# Antibody substitutions against a MarR family regulator

The target is a DNA-binding MarR family transcriptional regulator from Actinomycetota.

Target sequence: MKSEWESADDSPGFLLWRVTLAWQRAMRTALAPHDLTHVQFVLLMSTWWLVEHDGPPTQQAVADHAGTDPMMTSQVLRKLADRDLLVRRADPADARARRLDLTAAGRDLLTGALADVERADREYFAAAGEDVAALVRGLRKLA

Starting antibody Fv, numbered sequentially along each chain: VH: QVQLVQSGAEVKKPGASVKVSCKAFGYTFTDYRIHWVRQAPGQGLEWVGWIPLDSGVRPYAQKFQGRVTMTRDTSISTAYMELSRLRSDDTAVYYCARFDVQFSIFDIWGQGTMVTVSS VL: DIQMTQSPSSVSASVGDRVTIACRASESIPNYLNWYQQRPGKAPQLLIYAADTLESGVPSRFSGSGSGTDFTLTINSLQPEDFATYYCQQGYGLPLTFGGGTKLEIK

Backbone model:
């Protein structure tokens, strides 16, 4: 079998896969003290961002912003509400719709978690040195 | 009628522990969290903490961390606060309060429990 | 921690007067600001939440305003039962924190 590259280390696909796995381990380590999974963190962040920019979002708006499956989003948001990290309020304009916001506990936890995630992210990408800016430009084109 | 009824006044020596109870009436106890707020004589209100549901949230104000434990017994609709290694500056009225997470408000307060720490 | 600064610490006023109490947060807390009244020997009672919303049963002479860092409680036409201590409280972040209180005394 013949590949178009001389080693796995020359394939952008294999490198992306390896980097993603290693980066995810760093994220899990950073989030462990907060008892948060990565998806829980992403959904808290998405909710916070939407509240700050658009006002309290629907659950569908959070799923869209986070890029997550609606069913999984619903289940994870329920677990976060059970922890009193966010609330689901009735929408005055539609009694069957729910609007989301963070609680004081949710904002406090998110603030600590974000600081740890950002530190872990900086530390992870430090190995790329001066190439970080080029990496970001490339990733933005693919996103 | 919605109300919170606290245990009676306590007099303790420095180094001892105190456990204050707070029994809820007239609502579904598990629908709300109980927070604890104290007030030293002639002073303002100071948040002590809340009953944790998960280990990942820090439920107590920093100055009480390691000395306070908040628990509950849902079978009797009762919340507890235990404060250990008491000091004279722990002398205060300790309130339990029902926290409405929707608006981050204390909508129902217990009558308060005076804890006096003196040698 | 979010520091809450209340002013004045005390005020003397007469029945029928208008009184204004200020509360400042050390960082933005949008509208997550609550006001409580505490009569001597009693537990605090909620007056106003979400900066400007009166709790059920609170007389309309009480009003709240502000957002972000600067908030005001106003009592129009003071009544004898209004002589008490008033506290603001932020609900935006942990630890939850209170202002130092404003004691309203009869002149």
């Amino acid at each position: 079998m013949k590949s178009e590259w001389e080693s796995a280390d020359d394939s952008p696909g294999f490198l992306l896969w390896r980097v993603t796995l290693a980066w995810q381990r760093a994220m899990r380590t950073a989030l462990a003290p907060h008892d948060l999974t990565h998806v829980q963190f992403v959904l808290l962040m998405s909710t916070w961002w939407l509240v700050e920019h658009d006002g309290p979002p629907t659950q569908q708006a959070v799923a869209d912003h986070a890029g997550t499956d609606p069913m999984m989003t619903s289940q994870v948001l329920r677990k976060l509400a059970d922890r009193d990290l966010l609330v689901r309020r009735a929408d005055p304009a539609d009694a069957r719709a729910r609007r989301l916001d963070l609680t004081a506990a949710g904002r406090d936890l998110l603030t600590g978690a974000l600081a740890d995630v950002e530190r872990a992210d900086r530390e992870y990408f430090a190995a790329a040195g001066e190439d970080v800016a080029a990496l970001v430009r490339g990733l933005r084109k693919l996103a | 009628q919605v109300q919170l009824v606290q245990s009676g006044a306590e007099v303790k020596k420095p180094g001892a522990s105190v456990k204050v109870s707070c029994k809820a009436f007239g609502y579904t106890f598990t629908d709300y969290r109980i927070h604890w707020v104290r007030q030293a004589p002639g002073q303002g209100l100071e948040w002590v903490g809340w009953i944790p549901l998960d280990s990942g949230v820090r439920p107590y104000a920093q100055k009480f961390q390691g000395r306070v434990t908040m628990t509950r017994d849902t079978s009797i609709s009762t919340a507890y606060m235990e404060l250990s290694r008491l000091r004279s500056d722990d002398t205060a009225v300790y309130y339990c309060a029902r926290f409405d997470v929707q608006f981050s408000i204390f909508d129902i307060w217990g009558q308060g429990t005076m804890v006096t720490v003196s040698s | 921690d979010i520091q809450m600064t209340q002013s004045p610490s005390s005020v003397s006023a007469s029945v029928g007067d208008r009184v204004t109490i200020a509360c400042r947060a050390s960082e933005s807390i949008p509208n997550y600001l609550n006001w409580y009244q505490q009569r001597p020997g009693k537990a605090p009672q909620l007056l106003i939440y979400a900066a400007d919303t009166l709790e059920s049963g609170v007389p309309s002479r009480f009003s709240g305003s502000g957002s972000g860092t600067d908030f005001t409680l106003t009592i129009n036409s003071l009544q004898p039962e209004d002589f008490a201590t008033y506290y603001c409280q932020q609900g935006y972040g942990l630890p939850l924190t209170f202002g130092g209180g404003t004691k309203l005394e009869i002149k």

All structures and binding effects described here are computed predictions, not experimental measurements.

## Heavy Trp50Gln/light Tyr92Asp

In the starting design, the first parent, heavy Trp50 rests against target Asp84 and Ala105. Light Tyr92 lies against target Arg107 and forms a backbone hydrogen bond with it. Replacing them with glutamine and aspartate is computed to be unfavorable, so the parent stays.

The variant has no reliable pose. Lost aromatic packing is a plausible cause, but the two substitutions cannot be judged separately.

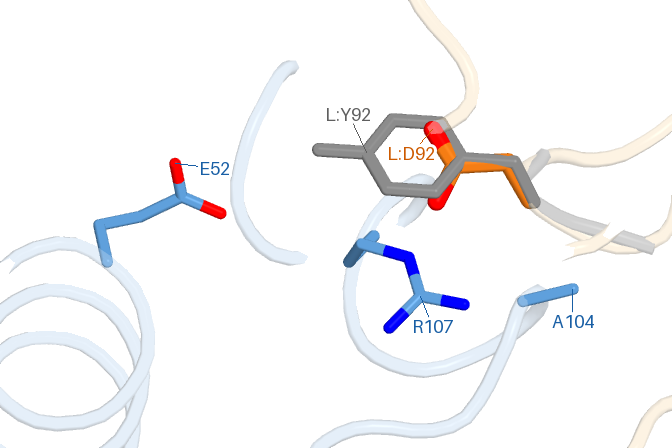
Light Tyr92Asp is overlaid on the parent's pose, with the old side chain gray, the new one orange and target Glu52, Ala104 and Arg107 blue. These views use one predicted model apiece and draw its polar contacts as dashes; some don't hold up in repeat predictions, and the text doesn't count them.

## Heavy Leu53Pro

Heavy Leu53, in CDR-H2, only grazes target Asp84. Proline here is computed to be strongly favorable, and this variant becomes the parent.

Heavy Pro53 sits against target Arg83 and Asp84, while light Tyr32 gains a hydrogen bond to target Arg89. Proline restricts the backbone and may hold the loop in a shape that fits this surface.

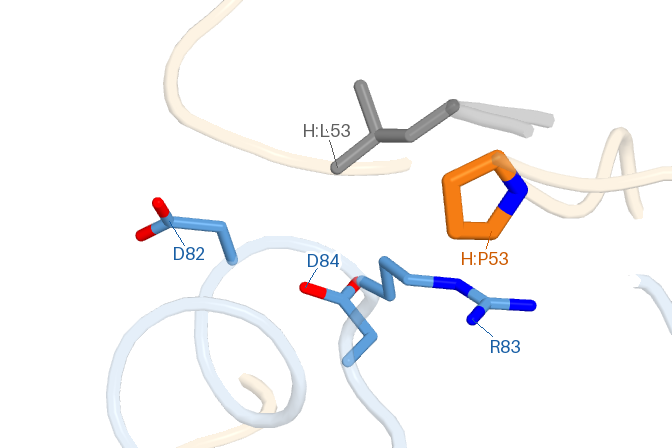
Heavy Leu53Pro is shown with target Asp82, Arg83 and Asp84.

## Heavy Val101Tyr/light Leu94Asn

Heavy Val101, in CDR-H3, contacts target Asp84, Val87 and Thr103. Light Leu94, in CDR-L3, covers target Ala104, Ala105 and Asp108. Changing them to tyrosine and asparagine is computed to be strongly unfavorable.

No dependable pose emerges. Tyrosine may be too large for the valine's space, and polar asparagine may suit the two alanines poorly.

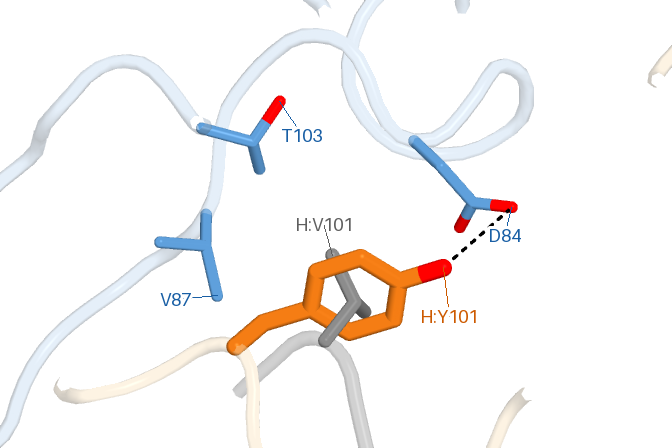
Heavy Val101Tyr appears beside target Asp84, Val87 and Thr103.

## Heavy Pro53Tyr/light Tyr92His

Tyrosine replaces heavy Pro53, which touches target Arg83 and Asp84. Histidine replaces light Tyr92, which in this parent hydrogen-bonds to target Glu52 as well as engaging Arg107. Together they are computed to be highly unfavorable.

The antibody cannot be placed with confidence. The loss could reflect a looser CDR-H2, histidine's shorter reach toward target Glu52, or both.

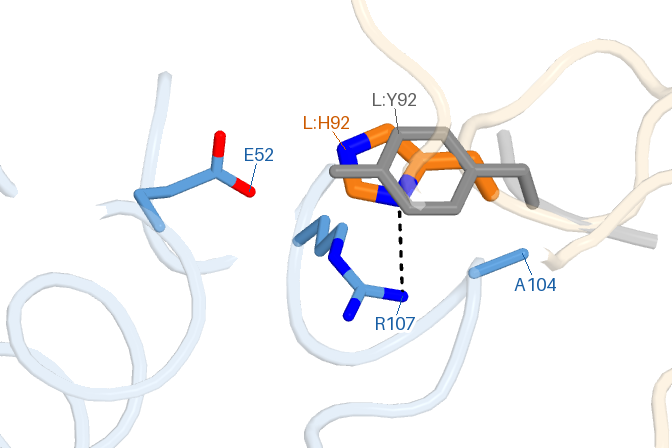
Light Tyr92His is drawn with target Glu52, Ala104 and Arg107.

## Heavy Arg33Gly

Heavy Arg33, in CDR-H1, forms a salt bridge with target Asp84. Removing its side chain is computed to be roughly neutral, and the parent keeps arginine.

Glycine makes no lasting contact with the target. The bridge may contribute little overall, since pairing two charges also costs them favorable interactions with water.

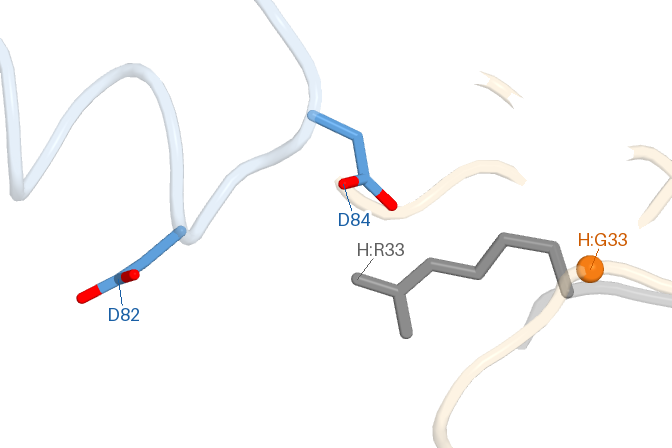
Heavy Arg33Gly is shown near target Asp82 and Asp84.

## Heavy Val57Tyr/light Gly93Phe

Heavy Val57, in CDR-H2, rests on target Ala105, and light Gly93, in CDR-L3, just brushes target Ala104. Introducing tyrosine and phenylalanine, respectively, is computed to be strongly unfavorable.

Without a trustworthy pose, the cause is uncertain. Either ring could crowd the interface, and replacing glycine could distort its loop.

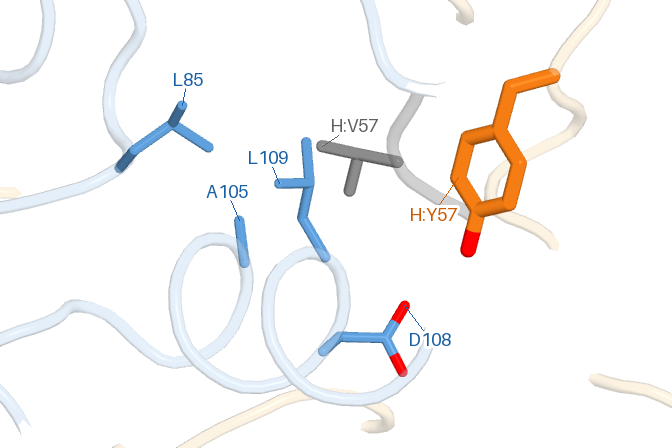
Heavy Val57Tyr is overlaid on the parent's pose beside target Leu85, Ala105, Asp108 and Leu109.

## Heavy Trp50Gln/light Tyr32Arg

Heavy Trp50 contacts target Ala105, while light Tyr32, in CDR-L1, hydrogen-bonds to target Arg89 and Asp101. The variant with glutamine and arginine at these positions is computed to be very unfavorable.

Heavy Gln50 holds no stable contact, and heavy Pro53 loses its packing. Light Arg32 forms a salt bridge with target Asp101 but also sits near target Arg89 and Arg107. Repulsion from these neighbors may outweigh the bridge, although losing the tryptophan could matter as much.

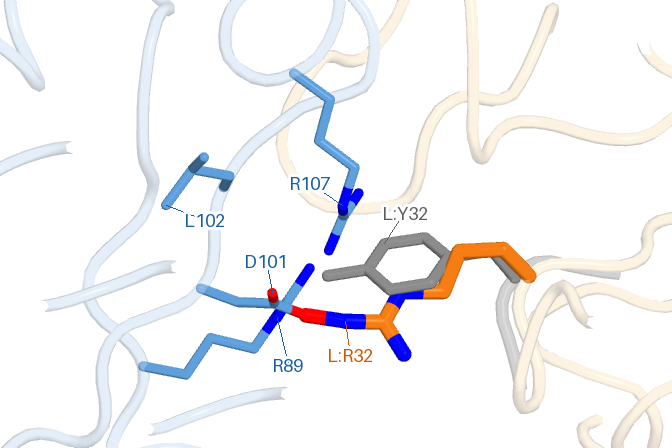
Light Tyr32Arg appears with target Arg89, Asp101, Leu102 and Arg107.

## Heavy Val101Pro/light Leu94Ala

Proline replaces heavy Val101 against target Asp84, Val87 and Thr103, and alanine replaces light Leu94 against target Ala104, Ala105 and Asp108. This pair is computed to be strongly unfavorable.

Heavy Pro101 no longer reaches target Asp84, and light Ala94 touches only target Asp108. Heavy Gln102 trades its backbone hydrogen bond to target Arg89 for a packing contact. Proline may reshape CDR-H3, while alanine seems too short to cover the nonpolar patch.

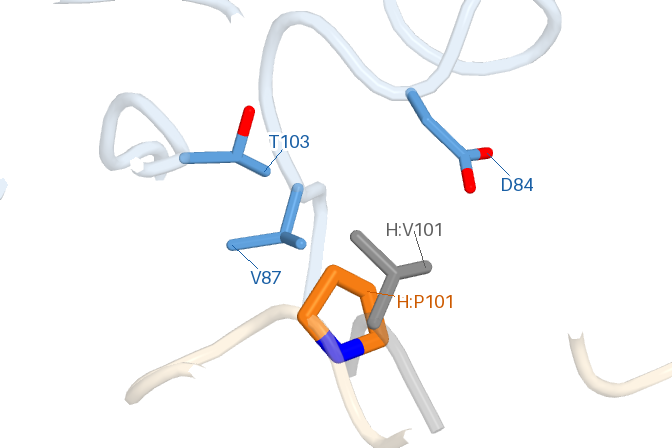
Heavy Val101Pro is drawn beside target Asp84, Val87 and Thr103.

## Heavy Val57Tyr/Ile105Ala

Tyrosine again replaces heavy Val57 next to target Ala105, now with alanine in place of heavy Ile105, a CDR-H3 residue without consistent target contact. The combination is computed to be favorable, and both substitutions join heavy Pro53 in the parent.

Heavy Tyr57 reaches target His34, Asp108 and Leu109, while heavy Ala105 makes no persistent contact. The ring's broader packing is a likely contributor, though an indirect effect of alanine cannot be excluded. The result also suggests that light Gly93Phe was the liability in the earlier pairing.

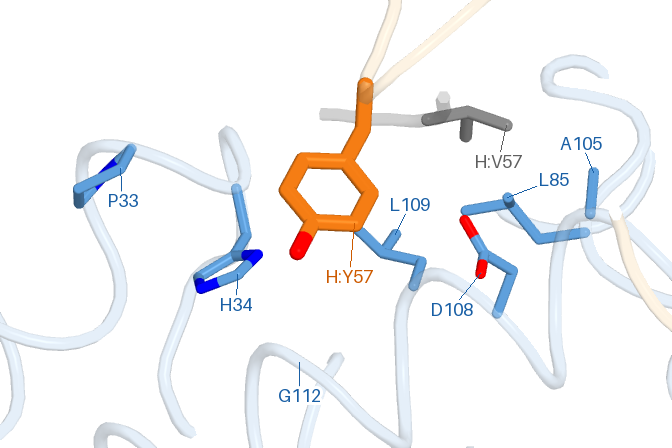
Heavy Val57Tyr is shown with target residues including His34, Leu85, Ala105, Asp108 and Leu109.

## Heavy Phe103Arg

Heavy Phe103, in CDR-H3, makes only glancing contact with target Arg89. Arginine in its place is computed to be favorable and is carried forward.

Heavy Arg103 has no regular partner on the target, so its own contacts do not explain the gain. Elsewhere, the heavy Ser55 backbone and heavy Tyr57 gain hydrogen bonds to target Arg83, and the heavy Val101 backbone bonds to target Arg89. Heavy Gln102 stops touching target Val87. The substitution may act indirectly, by letting the loops settle differently.

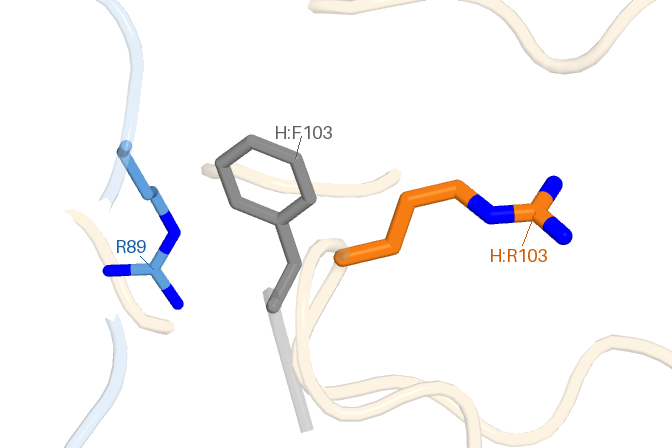
Heavy Phe103Arg appears with target Arg89.

## Heavy Val101Phe/light Tyr92Asp

Heavy Val101 now touches target Asp84 and Val87 and bonds through its backbone to Arg89. Light Tyr92 still engages target Glu52 and Arg107. Substituting phenylalanine and aspartate is computed to be highly unfavorable.

The pose is too uncertain to interpret. Phenylalanine may crowd a site suited to valine, while aspartate removes a ring and could be repelled by target Glu52.

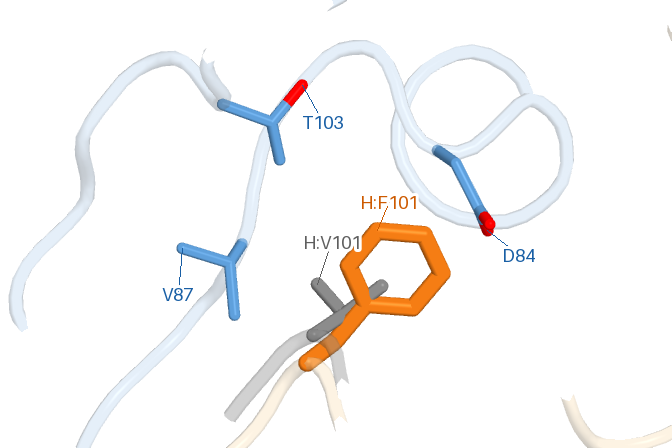
Heavy Val101Phe is overlaid on the parent's pose near target Asp84, Val87 and Thr103.

## Light Tyr32Thr

Light Tyr32 lies against target Arg89 and hydrogen-bonds to both Arg89 and Asp101. The change to threonine is computed to be unfavorable.

Threonine keeps none of these contacts, probably because its hydroxyl cannot reach as far. The heavy-chain hydrogen bonds that appeared with Phe103Arg also vanish, suggesting that this tyrosine helps position the wider interface.

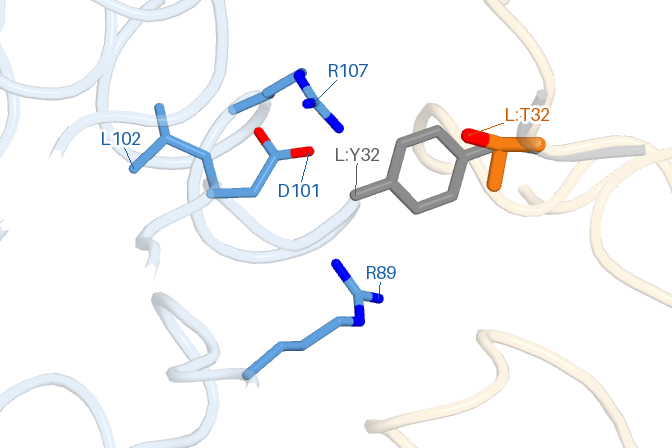
Light Tyr32Thr is drawn with target Arg89, Asp101, Leu102 and Arg107.

## Heavy Tyr57Leu

In the parent, heavy Tyr57 hydrogen-bonds to the backbone and side chain of target Arg83 and nestles against target Leu85 and Leu109. Leucine here is computed to be strongly unfavorable.

Heavy Leu57 has no sustained contact, and target Arg83 also loses its packing with heavy Asp54 and its hydrogen bond with heavy Ser55. Hydrophobicity alone appears insufficient without tyrosine's reach and hydroxyl.

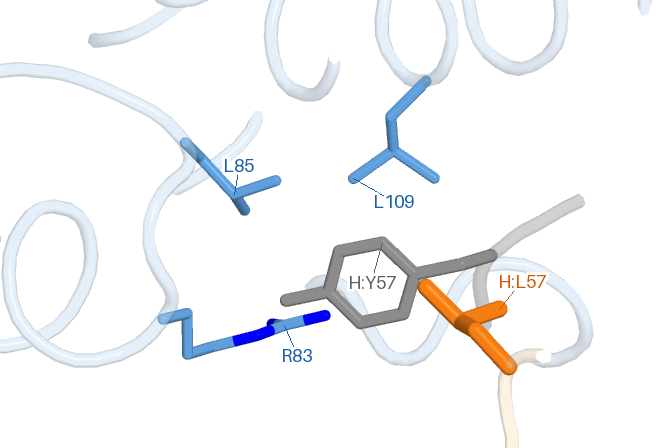
Heavy Tyr57Leu is shown beside target Arg83, Leu85 and Leu109.

## Heavy Tyr57Trp

Tryptophan takes the place of the same tyrosine, among target Arg83, Leu85 and Leu109. It too is computed to be strongly unfavorable, and tyrosine stays.

No reliable pose is found. Tryptophan is bulkier and lacks the hydroxyl, so the site probably asks for more than an aromatic ring.

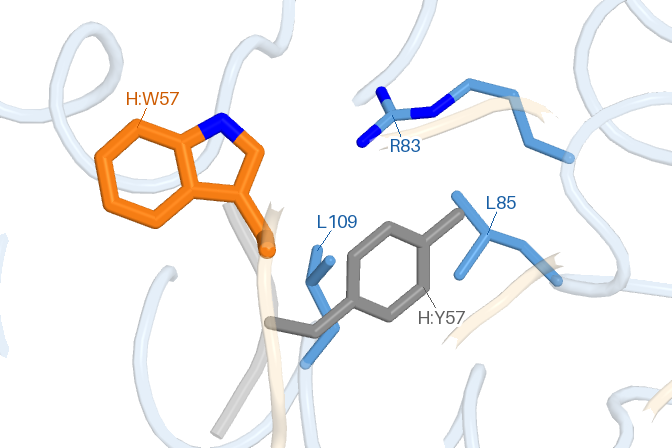
Heavy Tyr57Trp is overlaid on the parent's pose with target Arg83, Leu85 and Leu109.

## Heavy Leu53Pro/Val57Tyr/Phe103Arg/Ile105Ala

The best design overall carries these four substitutions. Its interface is modelled with confidence, and its predicted binding is far more favorable than that of the start.

Final sequence: VH: QVQLVQSGAEVKKPGASVKVSCKAFGYTFTDYRIHWVRQAPGQGLEWVGWIPPDSGYRPYAQKFQGRVTMTRDTSISTAYMELSRLRSDDTAVYYCARFDVQRSAFDIWGQGTMVTVSS VL: DIQMTQSPSSVSASVGDRVTIACRASESIPNYLNWYQQRPGKAPQLLIYAADTLESGVPSRFSGSGSGTDFTLTINSLQPEDFATYYCQQGYGLPLTFGGGTKLEIK

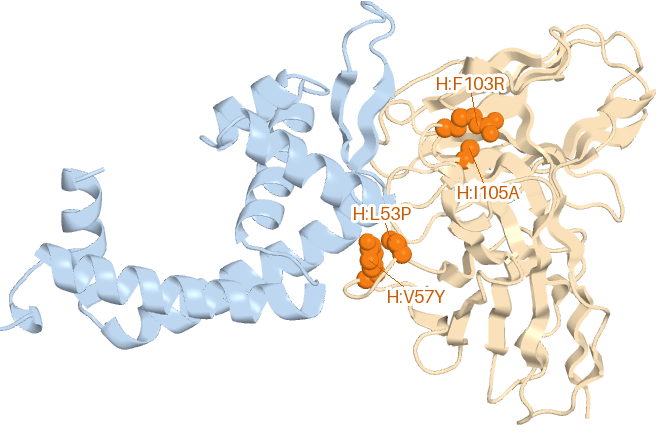
The whole final complex shows the target in pale blue, the antibody in pale orange and the side chains that differ from the start as orange spheres.

## What the predictions favor

Around target Arg83, Leu85 and Leu109, the predictions favor a rigid proline at heavy 53 and a tyrosine at heavy 57 that both packs and hydrogen-bonds. Tyrosine is likewise preferred at light 32, facing target Arg89 and Asp101. Arginine at heavy 103 seems to help indirectly, whereas the heavy Arg33 salt bridge appears dispensable in the parent tested.

Paired substitutions give less certain support for compact valine at heavy 101 against target Val87, leucine at light 94 and tryptophan at heavy 50 over target Ala105, and tyrosine at light 92 against target Arg107. Alanine at heavy 105 is at least tolerated.

The predictions argue against leucine or tryptophan at heavy 57 and a short side chain at light 32. More tentatively, they favor avoiding aromatics or proline at heavy 101, bulk at light 93, and charges that face like charges, such as arginine at light 32 or aspartate at light 92.